Antibody variants against a Helicobacter Spx/MgsR family transcriptional regulator

The target, an Spx/MgsR family transcriptional regulator from Helicobacter: MEAITIYGIKTCGSVQKARKYLESKNLPHEFVDWKTTPLDSSFLEWLIGEVGIEVLLNTKGATYKKLGLKERALSPAQKQQIMLEYPLLIKRPVITYKPSSTSVMQVIVGFDESRLAEVFG

The starting antibody Fv, with VH and VL each numbered sequentially: VH: QVQLQQSGPRLVRPSQTLSLTCAISGDSITNRGYSWSWIRQSPSRGLEWLGRTYYISRWFDDYAVSVKSRITVNPDTSRNQFTLQLNSVTPEDTALYYCARVPRDTPLLIHYIDYWGQGTLVTVSS VL: QSALTQPASVSGSPGQSITISCTGTSSNVGGANFVSWYQQHPDKAPKVLLYEVNERASGVSSRFSGSKSGNTASLTISGLQAEDQADYHCSSFVVFTSFVFGGGTKLTVL

In silico complex, binder last:
Amino acid sequence: MEAITIYGIKTCGSVQKARKYLESKNLPHEFVDWKTTPLDSSFLEWLIGEVGIEVLLNTKGATYKKLGLKERALSPAQKQQIMLEYPLLIKRPVITYKPSSTSVMQVIVGFDESRLAEVFG
Amino acid sequence: QVQLQQSGPRLVRPSQTLSLTCAISGDSITNRGYSWSWIRQSPSRGLEWLGRTYYISRWFDDYAVSVKSRITVNPDTSRNQFTLQLNSVTPEDTALYYCARVPRDTPLLIHYIDYWGQGTLVTVSS
Amino acid sequence: QSALTQPASVSGSPGQSITISCTGTSSNVGGANFVSWYQQHPDKAPKVLLYEVNERASGVSSRFSGSKSGNTASLTISGLQAEDQADYHCSSFVVFTSFVFGGGTKLTVL
Repeated sequence: MEAITIYGIKTCGSVQKARKYLESKNLPHEFVDWKTTPLDSSFLEWLIGEVGIEVLLNTKGATYKKLGLKERALSPAQKQQIMLEYPLLIKRPVITYKPSSTSVMQVIVGFDESRLAEVFG
Repeated sequence: QVQLQQSGPRLVRPSQTLSLTCAISGDSITNRGYSWSWIRQSPSRGLEWLGRTYYISRWFDDYAVSVKSRITVNPDTSRNQFTLQLNSVTPEDTALYYCARVPRDTPLLIHYIDYWGQGTLVTVSS
Repeated sequence: QSALTQPASVSGSPGQSITISCTGTSSNVGGANFVSWYQQHPDKAPKVLLYEVNERASGVSSRFSGSKSGNTASLTISGLQAEDQADYHCSSFVVFTSFVFGGGTKLTVL
């Protein structure tokens, strides 16, 4: 288990829970704060390919409601563009990792303790 | 103090390209907290948003449907300015043109025009 | 295509309250909270009065207030003063289209 990175907003409760979970397992990780680090468009494209845009898009938060997005029929390309412009539309945390040094990068979206236990022990 | 200084010709002939420049002082055109727009005003049409450009990890642009086939807004990071190009103009494009800065502060989601250029009256006439 | 509709003119006497309406659709007014109001005196660029329907910009008098019901936003000016004579523009920010504007309202103070 290596190359663990947690993405999100530093003050987000679910992000903090995920970081504490990994710390309790003595699993080192990097943290990338979307408020201070630009979201890379290539990385977002990869995430969408791995989990699907509907898994990634946060439709329940205040940002989605405030932008009036429920009233719009958005294309996949438009959804990608707004997630780049408004990173708070992306579900948090996003956790990337490699099961081994030769493994393909894997991703988990959201905090789910049972899912984290399955992956990280 | 943020200041938007406009320049460009004030008379353009029909079928030609209207080209205006907005120079930014007191801020950077790559400031992720803002987007950069062109807006025009005429007696018959009032205020009309035309298009914008903004930088995140790359440049994005958006254009009003009414002009989308004819408009380009180009950033120039080396000169800290952005331009409007409007092709194939007609007398209906005669207006007072403004460049503008619009906050994009994501946590606050503030969307209003906070700085305007001085305005450039462009007349399209033969 | 979603133009916001404002009355062409409104008048009032000093001390009165007046209201300017701004009507759009569910996609640009009803379902979004980015309605702004701008004041424009002759030969000057517009300046923001209100944003997010009812938030006053810095330095704007509490005589200016805003509200929204359904697809109609409203600007109310209480205690009308001579310097309030100006053009008033409503706008809404819409994702991917940026700003849409109303046609403007000329306020005359009699």

All structures and binding changes here are computed predictions, unconfirmed by measurement.

1. Will the target be bound less tightly after VH Ile56Tyr? Prediction: no, about equally tightly. In CDR-H2, isoleucine grazes the target's Leu84 and Glu85, while the larger tyrosine rests against its Pro38. VH Arg104 also loses its hydrogen bond to the target's Glu85 backbone, so gain and loss may cancel. The starting antibody remains the working design.

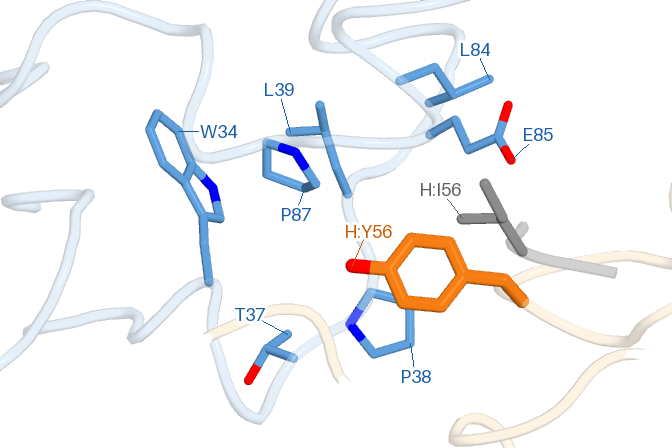
VH Ile56Tyr near target Pro38, Leu84 and Glu85, with the old side chain gray, the new one orange and target residues blue. Only one of the repeated predictions is pictured each time, with dashes for its possible hydrogen bonds; the text goes by what most predictions agree on, which may be fewer bonds.

2. What does VL Phe93Leu + Phe96Arg do to the strength of the complex? Prediction: it weakens it greatly. In CDR-L3, Phe93 only brushes target Tyr86, but Phe96 lies against target Leu74, Gln78, Gln81 and Ile82. The variant cannot be placed reliably. Arginine's charge probably suits that partly greasy patch poorly, though neither mutation is tested alone.

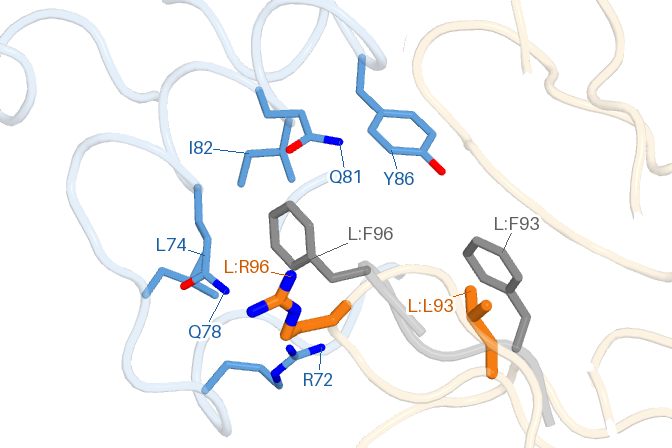
VL Phe93Leu + Phe96Arg, overlaid on the working design's pose, near target Leu74, Gln78, Ile82 and Tyr86.

3. Does VH Leu108Thr make this antibody a better binder? Prediction: no, it is much the same. Either residue at this CDR-H3 position hydrogen-bonds to target Lys66 through its own backbone, which may be why the side chain matters little. Leucine stays.

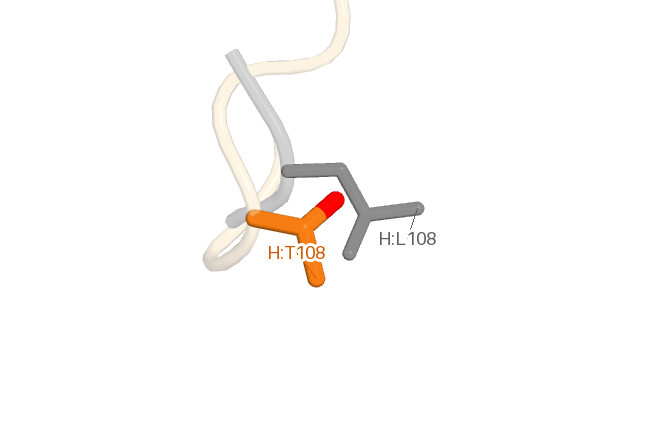
VH Leu108Thr, with no target residue near enough to draw.

4. Does VH Thr106Ser undermine what the working design already does well? Prediction: no, it keeps pace. Both side chains sit against target Tyr86, so threonine's extra methyl group appears dispensable at this CDR-H3 position. The mutation is not carried forward.

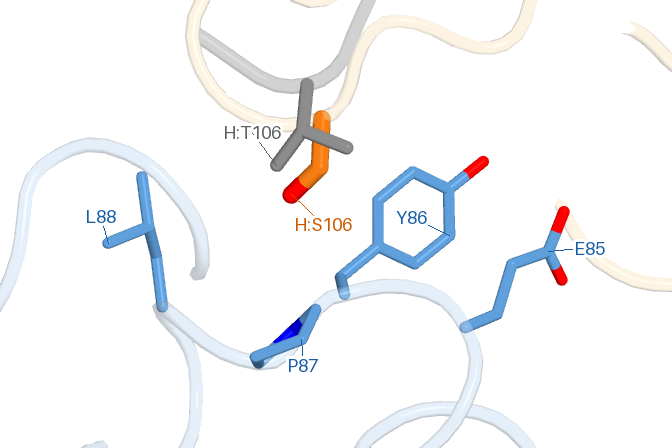
VH Thr106Ser beside target Glu85, Tyr86, Pro87 and Leu88.

5. Will the target be held less tightly after VH Phe60Ser? Prediction: no, about as tightly. The CDR-H2 ring covers Gln81 and Leu84 on a target helix, whereas the small, polar serine makes no lasting contact. The ring therefore seems to contribute little, although the working design retains it.

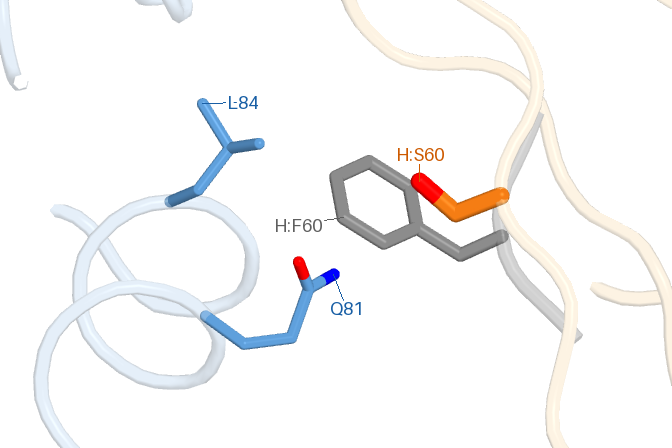
VH Phe60Ser beside target Gln81 and Leu84.

6. What does VH Leu109Tyr + VL Val95Lys do to the strength of the complex? Prediction: it weakens it severely. In CDR-H3, Leu109 nestles among target Thr63, Lys66 and Tyr86. In CDR-L3, Val95 touches target Leu67 and Ile82, and its backbone hydrogen-bonds to target Arg72. No dependable arrangement emerges for the variant. Tyrosine may crowd the first site, or lysine may bring an unwelcome charge to the second.

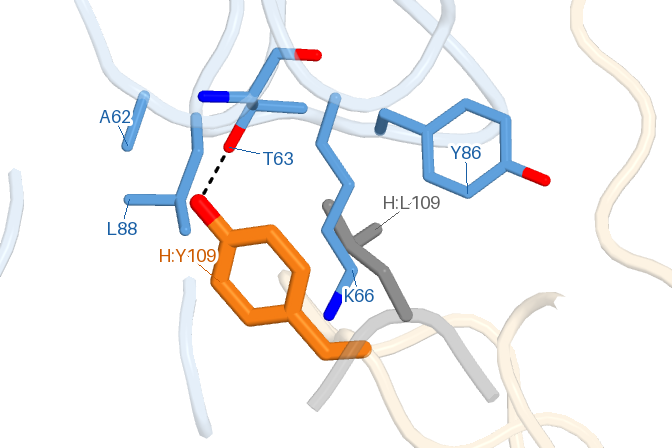
VH Leu109Tyr among target Thr63, Lys66 and Tyr86.

7. Does VH Arg104Gly make this a better binder? Prediction: no, a worse one. The CDR-H3 arginine hydrogen-bonds to the target's Glu85 backbone, and with glycine the antibody's placement becomes uncertain. Variant 1 loses that bond without a net cost, so added loop flexibility may be part of the explanation.

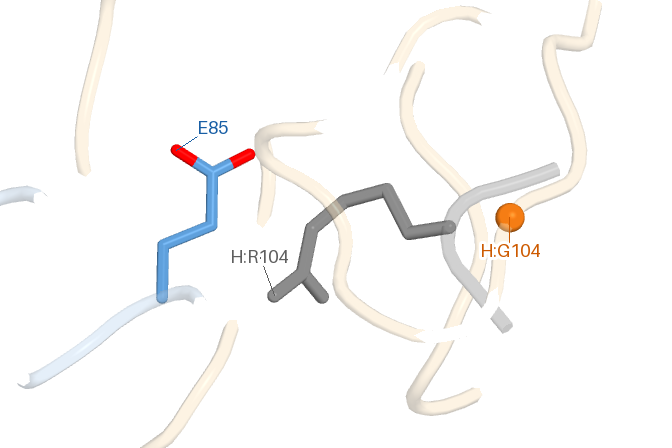
VH Arg104Gly, overlaid on the working design's pose, beside target Glu85.

8. Does VH Arg104Gly + VL Phe34Tyr undermine the working design? Prediction: yes, severely. Besides removing the arginine, this adds a hydroxyl to a CDR-L1 ring that leans on target Lys66 and Leu67. The drop exceeds that of VH Arg104Gly alone, suggesting that the hydroxyl does further harm, but there is no trustworthy structure to show how.

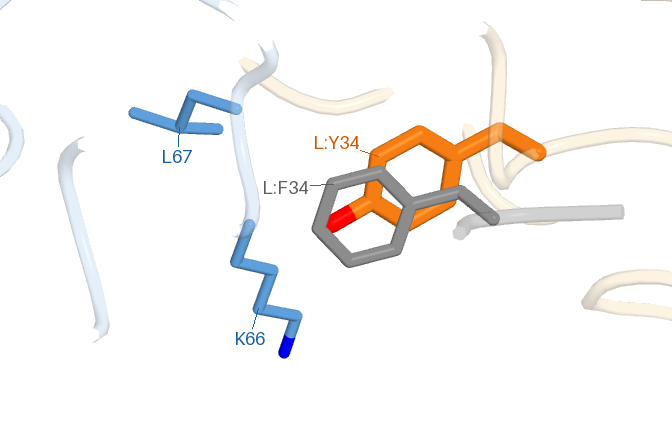
VL Phe34Tyr beside target Lys66 and Leu67.

9. Will the target be bound less tightly after VH Phe60Leu + Pro107Glu? Prediction: no, far more tightly. Where the CDR-H3 proline merely touches target Lys35, glutamate forms a salt bridge with it and also reaches target Leu88. VH Leu60 keeps target Leu84 but lets go of Gln81. Elsewhere, VH Arg58 meets target Ser41, VH His111 stops packing against target Tyr86, and VL Glu52 loses its salt bridge to target Lys66. The new charge pair is a plausible cause, though this variant cannot separate the mutations. Both enter the working design.

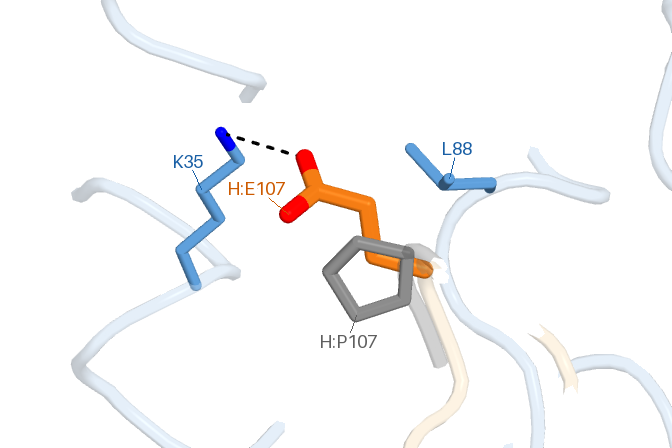
VH Pro107Glu beside target Lys35 and Leu88.

10. What does VH Arg32Ile + Arg58Phe do to the strength of the complex? Prediction: it weakens it. Isoleucine preserves the CDR-H1 contact with target Pro38, and phenylalanine in CDR-H2 touches target Asp40 as well as Ser41. However, VH Tyr54 and Ser57 lose hydrogen bonds to target Glu85 and the Leu39 backbone respectively, and VH Ile56 leaves target Leu84. Those losses, or removing positive charge near Asp40, may explain the decline.

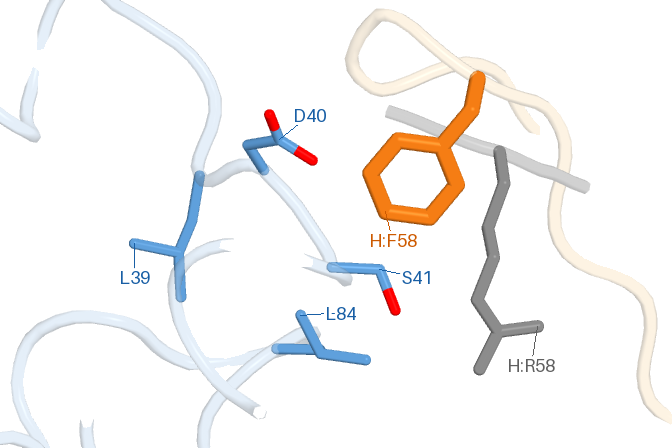
VH Arg58Phe near target Asp40, Ser41 and Leu84.

11. Does VL Gly31Arg make this antibody a better binder? Prediction: yes, it does. The CDR-L1 glycine has no stable contact, whereas arginine stretches along target Lys66 and Gly68 and forms a salt bridge with Glu71. Several other contacts shift, but reaching that acidic partner with a long, positive side chain probably drives the gain. The mutation is kept.

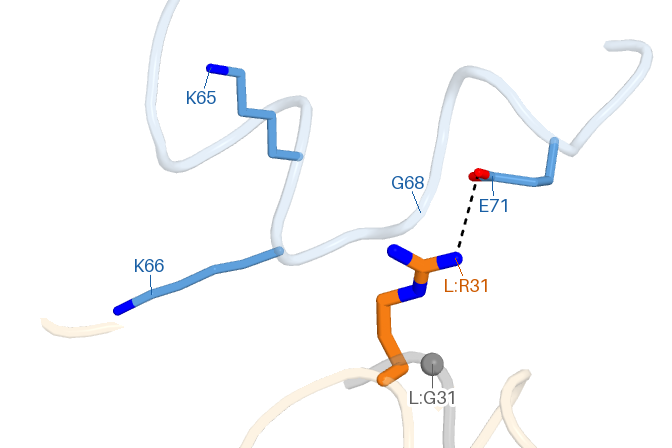
VL Gly31Arg near target Lys66, Gly68 and Glu71.

12. Does VH Ile56Met + VL Arg31Gln undermine what the working design does well? Prediction: yes, it does. Methionine trades target Leu84 and Glu85 for Thr36 and Pro38. Neutral glutamine touches target Gly68 and Arg72 but gives up the Glu71 salt bridge. The antibody shifts, and VH Tyr54 loses its hydrogen bonds to target Gln81 and Glu85. The missing charge fits the lesson of variant 11, though methionine may share the blame.

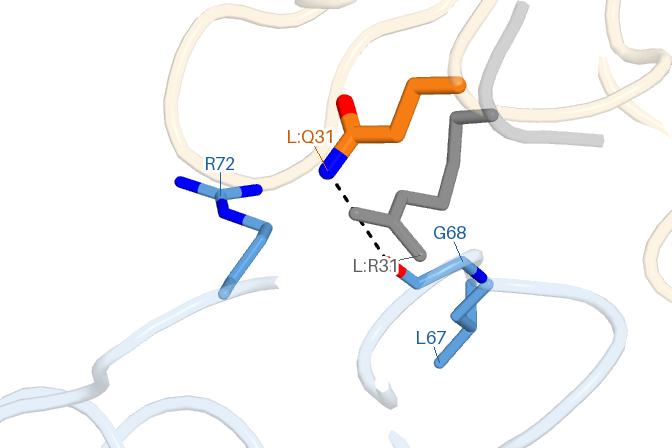
VL Arg31Gln near target Leu67, Gly68 and Arg72, with the earlier antibody overlaid on the variant's pose.

13. Will the target be held less tightly after VH Thr106Ile? Prediction: no, about equally tightly. Threonine contacts target Tyr86, while the greasier isoleucine instead meets target Ile9, Trp34, Lys35 and Pro87. The contacts do not explain why this broader packing brings no benefit. Threonine stays.

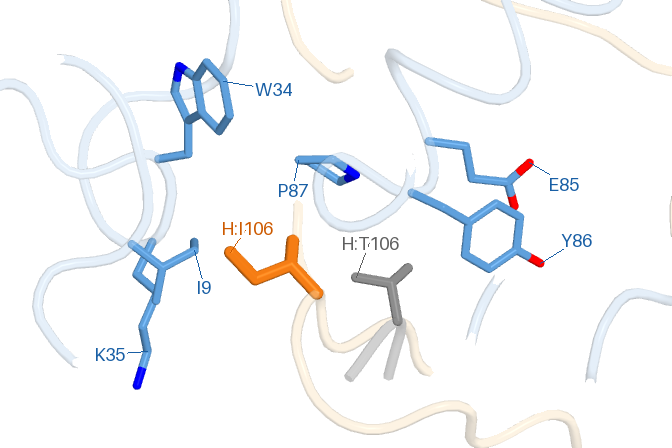
VH Thr106Ile among target Ile9, Trp34, Lys35, Tyr86 and Pro87.

14. What does VH Ile56Val + VL Asn54Ser do to the strength of the complex? Prediction: nothing notable. Isoleucine now rests on target Leu84 and Glu85, while the shorter valine only skims Pro38, Leu39 and Leu84, suggesting that this packing is expendable. VL position 54, in CDR-L2, has no persistent contact either way. Neither mutation is kept.

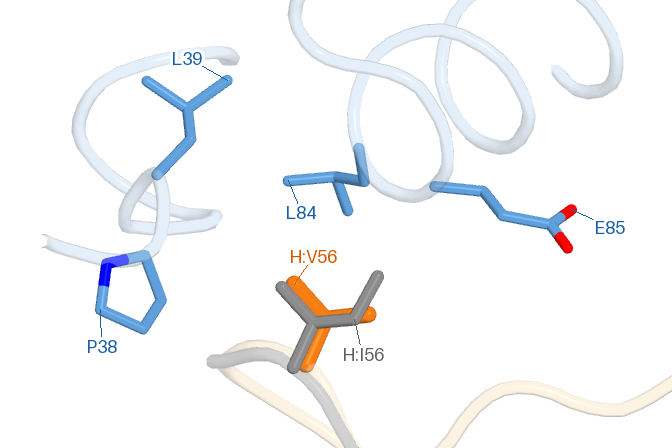
VH Ile56Val near target Pro38, Leu39, Leu84 and Glu85.

15. Does VH Glu107Gly make this a better binder? Prediction: no, a far worse one. The salt bridge and packing with target Lys35 vanish, leaving a faint touch on Leu88, and VH Tyr54 and Leu60 lose hold of target Gln81. This single mutation supports a major role for the glutamate, although glycine may also loosen CDR-H3.

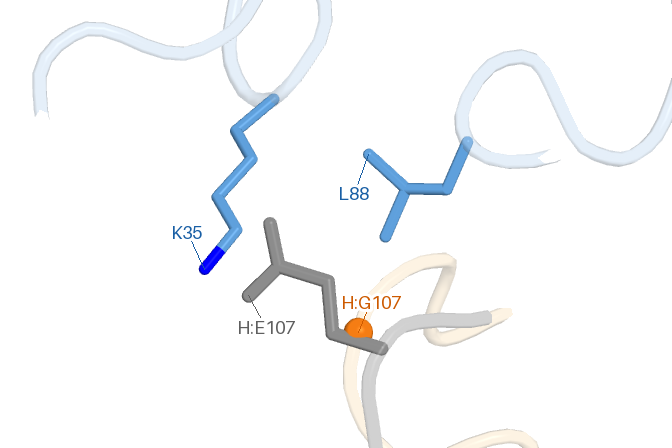
VH Glu107Gly beside target Lys35 and Leu88.

16. Does VH Tyr54Leu + Pro103Phe undermine what the working design does well? Prediction: no, it builds on it. Leucine in CDR-H2 still lies against target Glu85 but forfeits tyrosine's hydrogen bonds to Gln81 and Glu85. Position 103, in CDR-H3, makes no lasting contact before or after. VH Leu60 replaces Ile56 against target Glu85, and VH His111 packs against target Tyr86 again. The loops may settle more favorably, but the contacts offer no clear explanation and neither mutation can be credited alone. Both are kept.

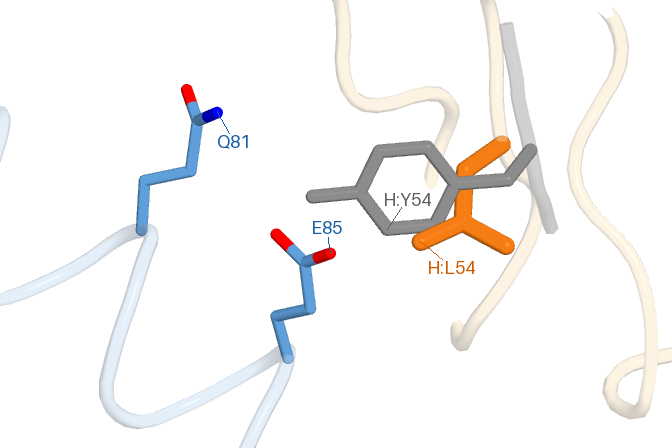
VH Tyr54Leu beside target Gln81 and Glu85.

The best design overall carries VH Tyr54Leu + Phe60Leu + Pro103Phe + Pro107Glu and VL Gly31Arg, and is predicted to bind far better than the start: VH: QVQLQQSGPRLVRPSQTLSLTCAISGDSITNRGYSWSWIRQSPSRGLEWLGRTLYISRWLDDYAVSVKSRITVNPDTSRNQFTLQLNSVTPEDTALYYCARVFRDTELLIHYIDYWGQGTLVTVSS VL: QSALTQPASVSGSPGQSITISCTGTSSNVGRANFVSWYQQHPDKAPKVLLYEVNERASGVSSRFSGSKSGNTASLTISGLQAEDQADYHCSSFVVFTSFVFGGGTKLTVL

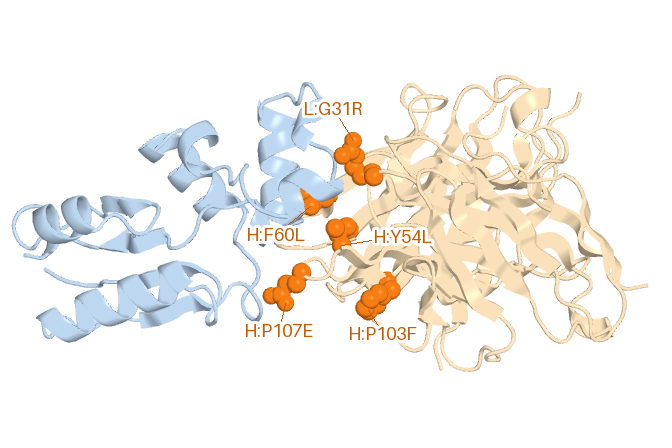
The whole final complex, with the target pale blue, the antibody pale orange and side chains that differ from the start as orange spheres.

What, then, does this target want from a binder? The predictions most clearly favor complementary charges: an acidic side chain at VH 107 for target Lys35, and a long basic one at VL 31 for target Glu71. They also favor keeping VH Arg104, which meets the backbone of target Glu85, and taking VH Leu54 and Phe103 together. VH Arg52 and His111 engage target Glu85 and Tyr86 in the final model, but their importance is untested.

On the evidence of paired mutations, the predictions favor nonpolar side chains at VH Leu109 and VL Phe34, Val95 and Phe96, facing the target surface around Lys66, Leu67, Leu74, Ile82 and Tyr86. They argue against adding charge or polar bulk there, against glycine at VH 104 or 107, and against making both VH Arg32 and Arg58 hydrophobic. VH 56, 60, 106 and 108 tolerate some variation, and extra packing alone is no promise of stronger predicted binding.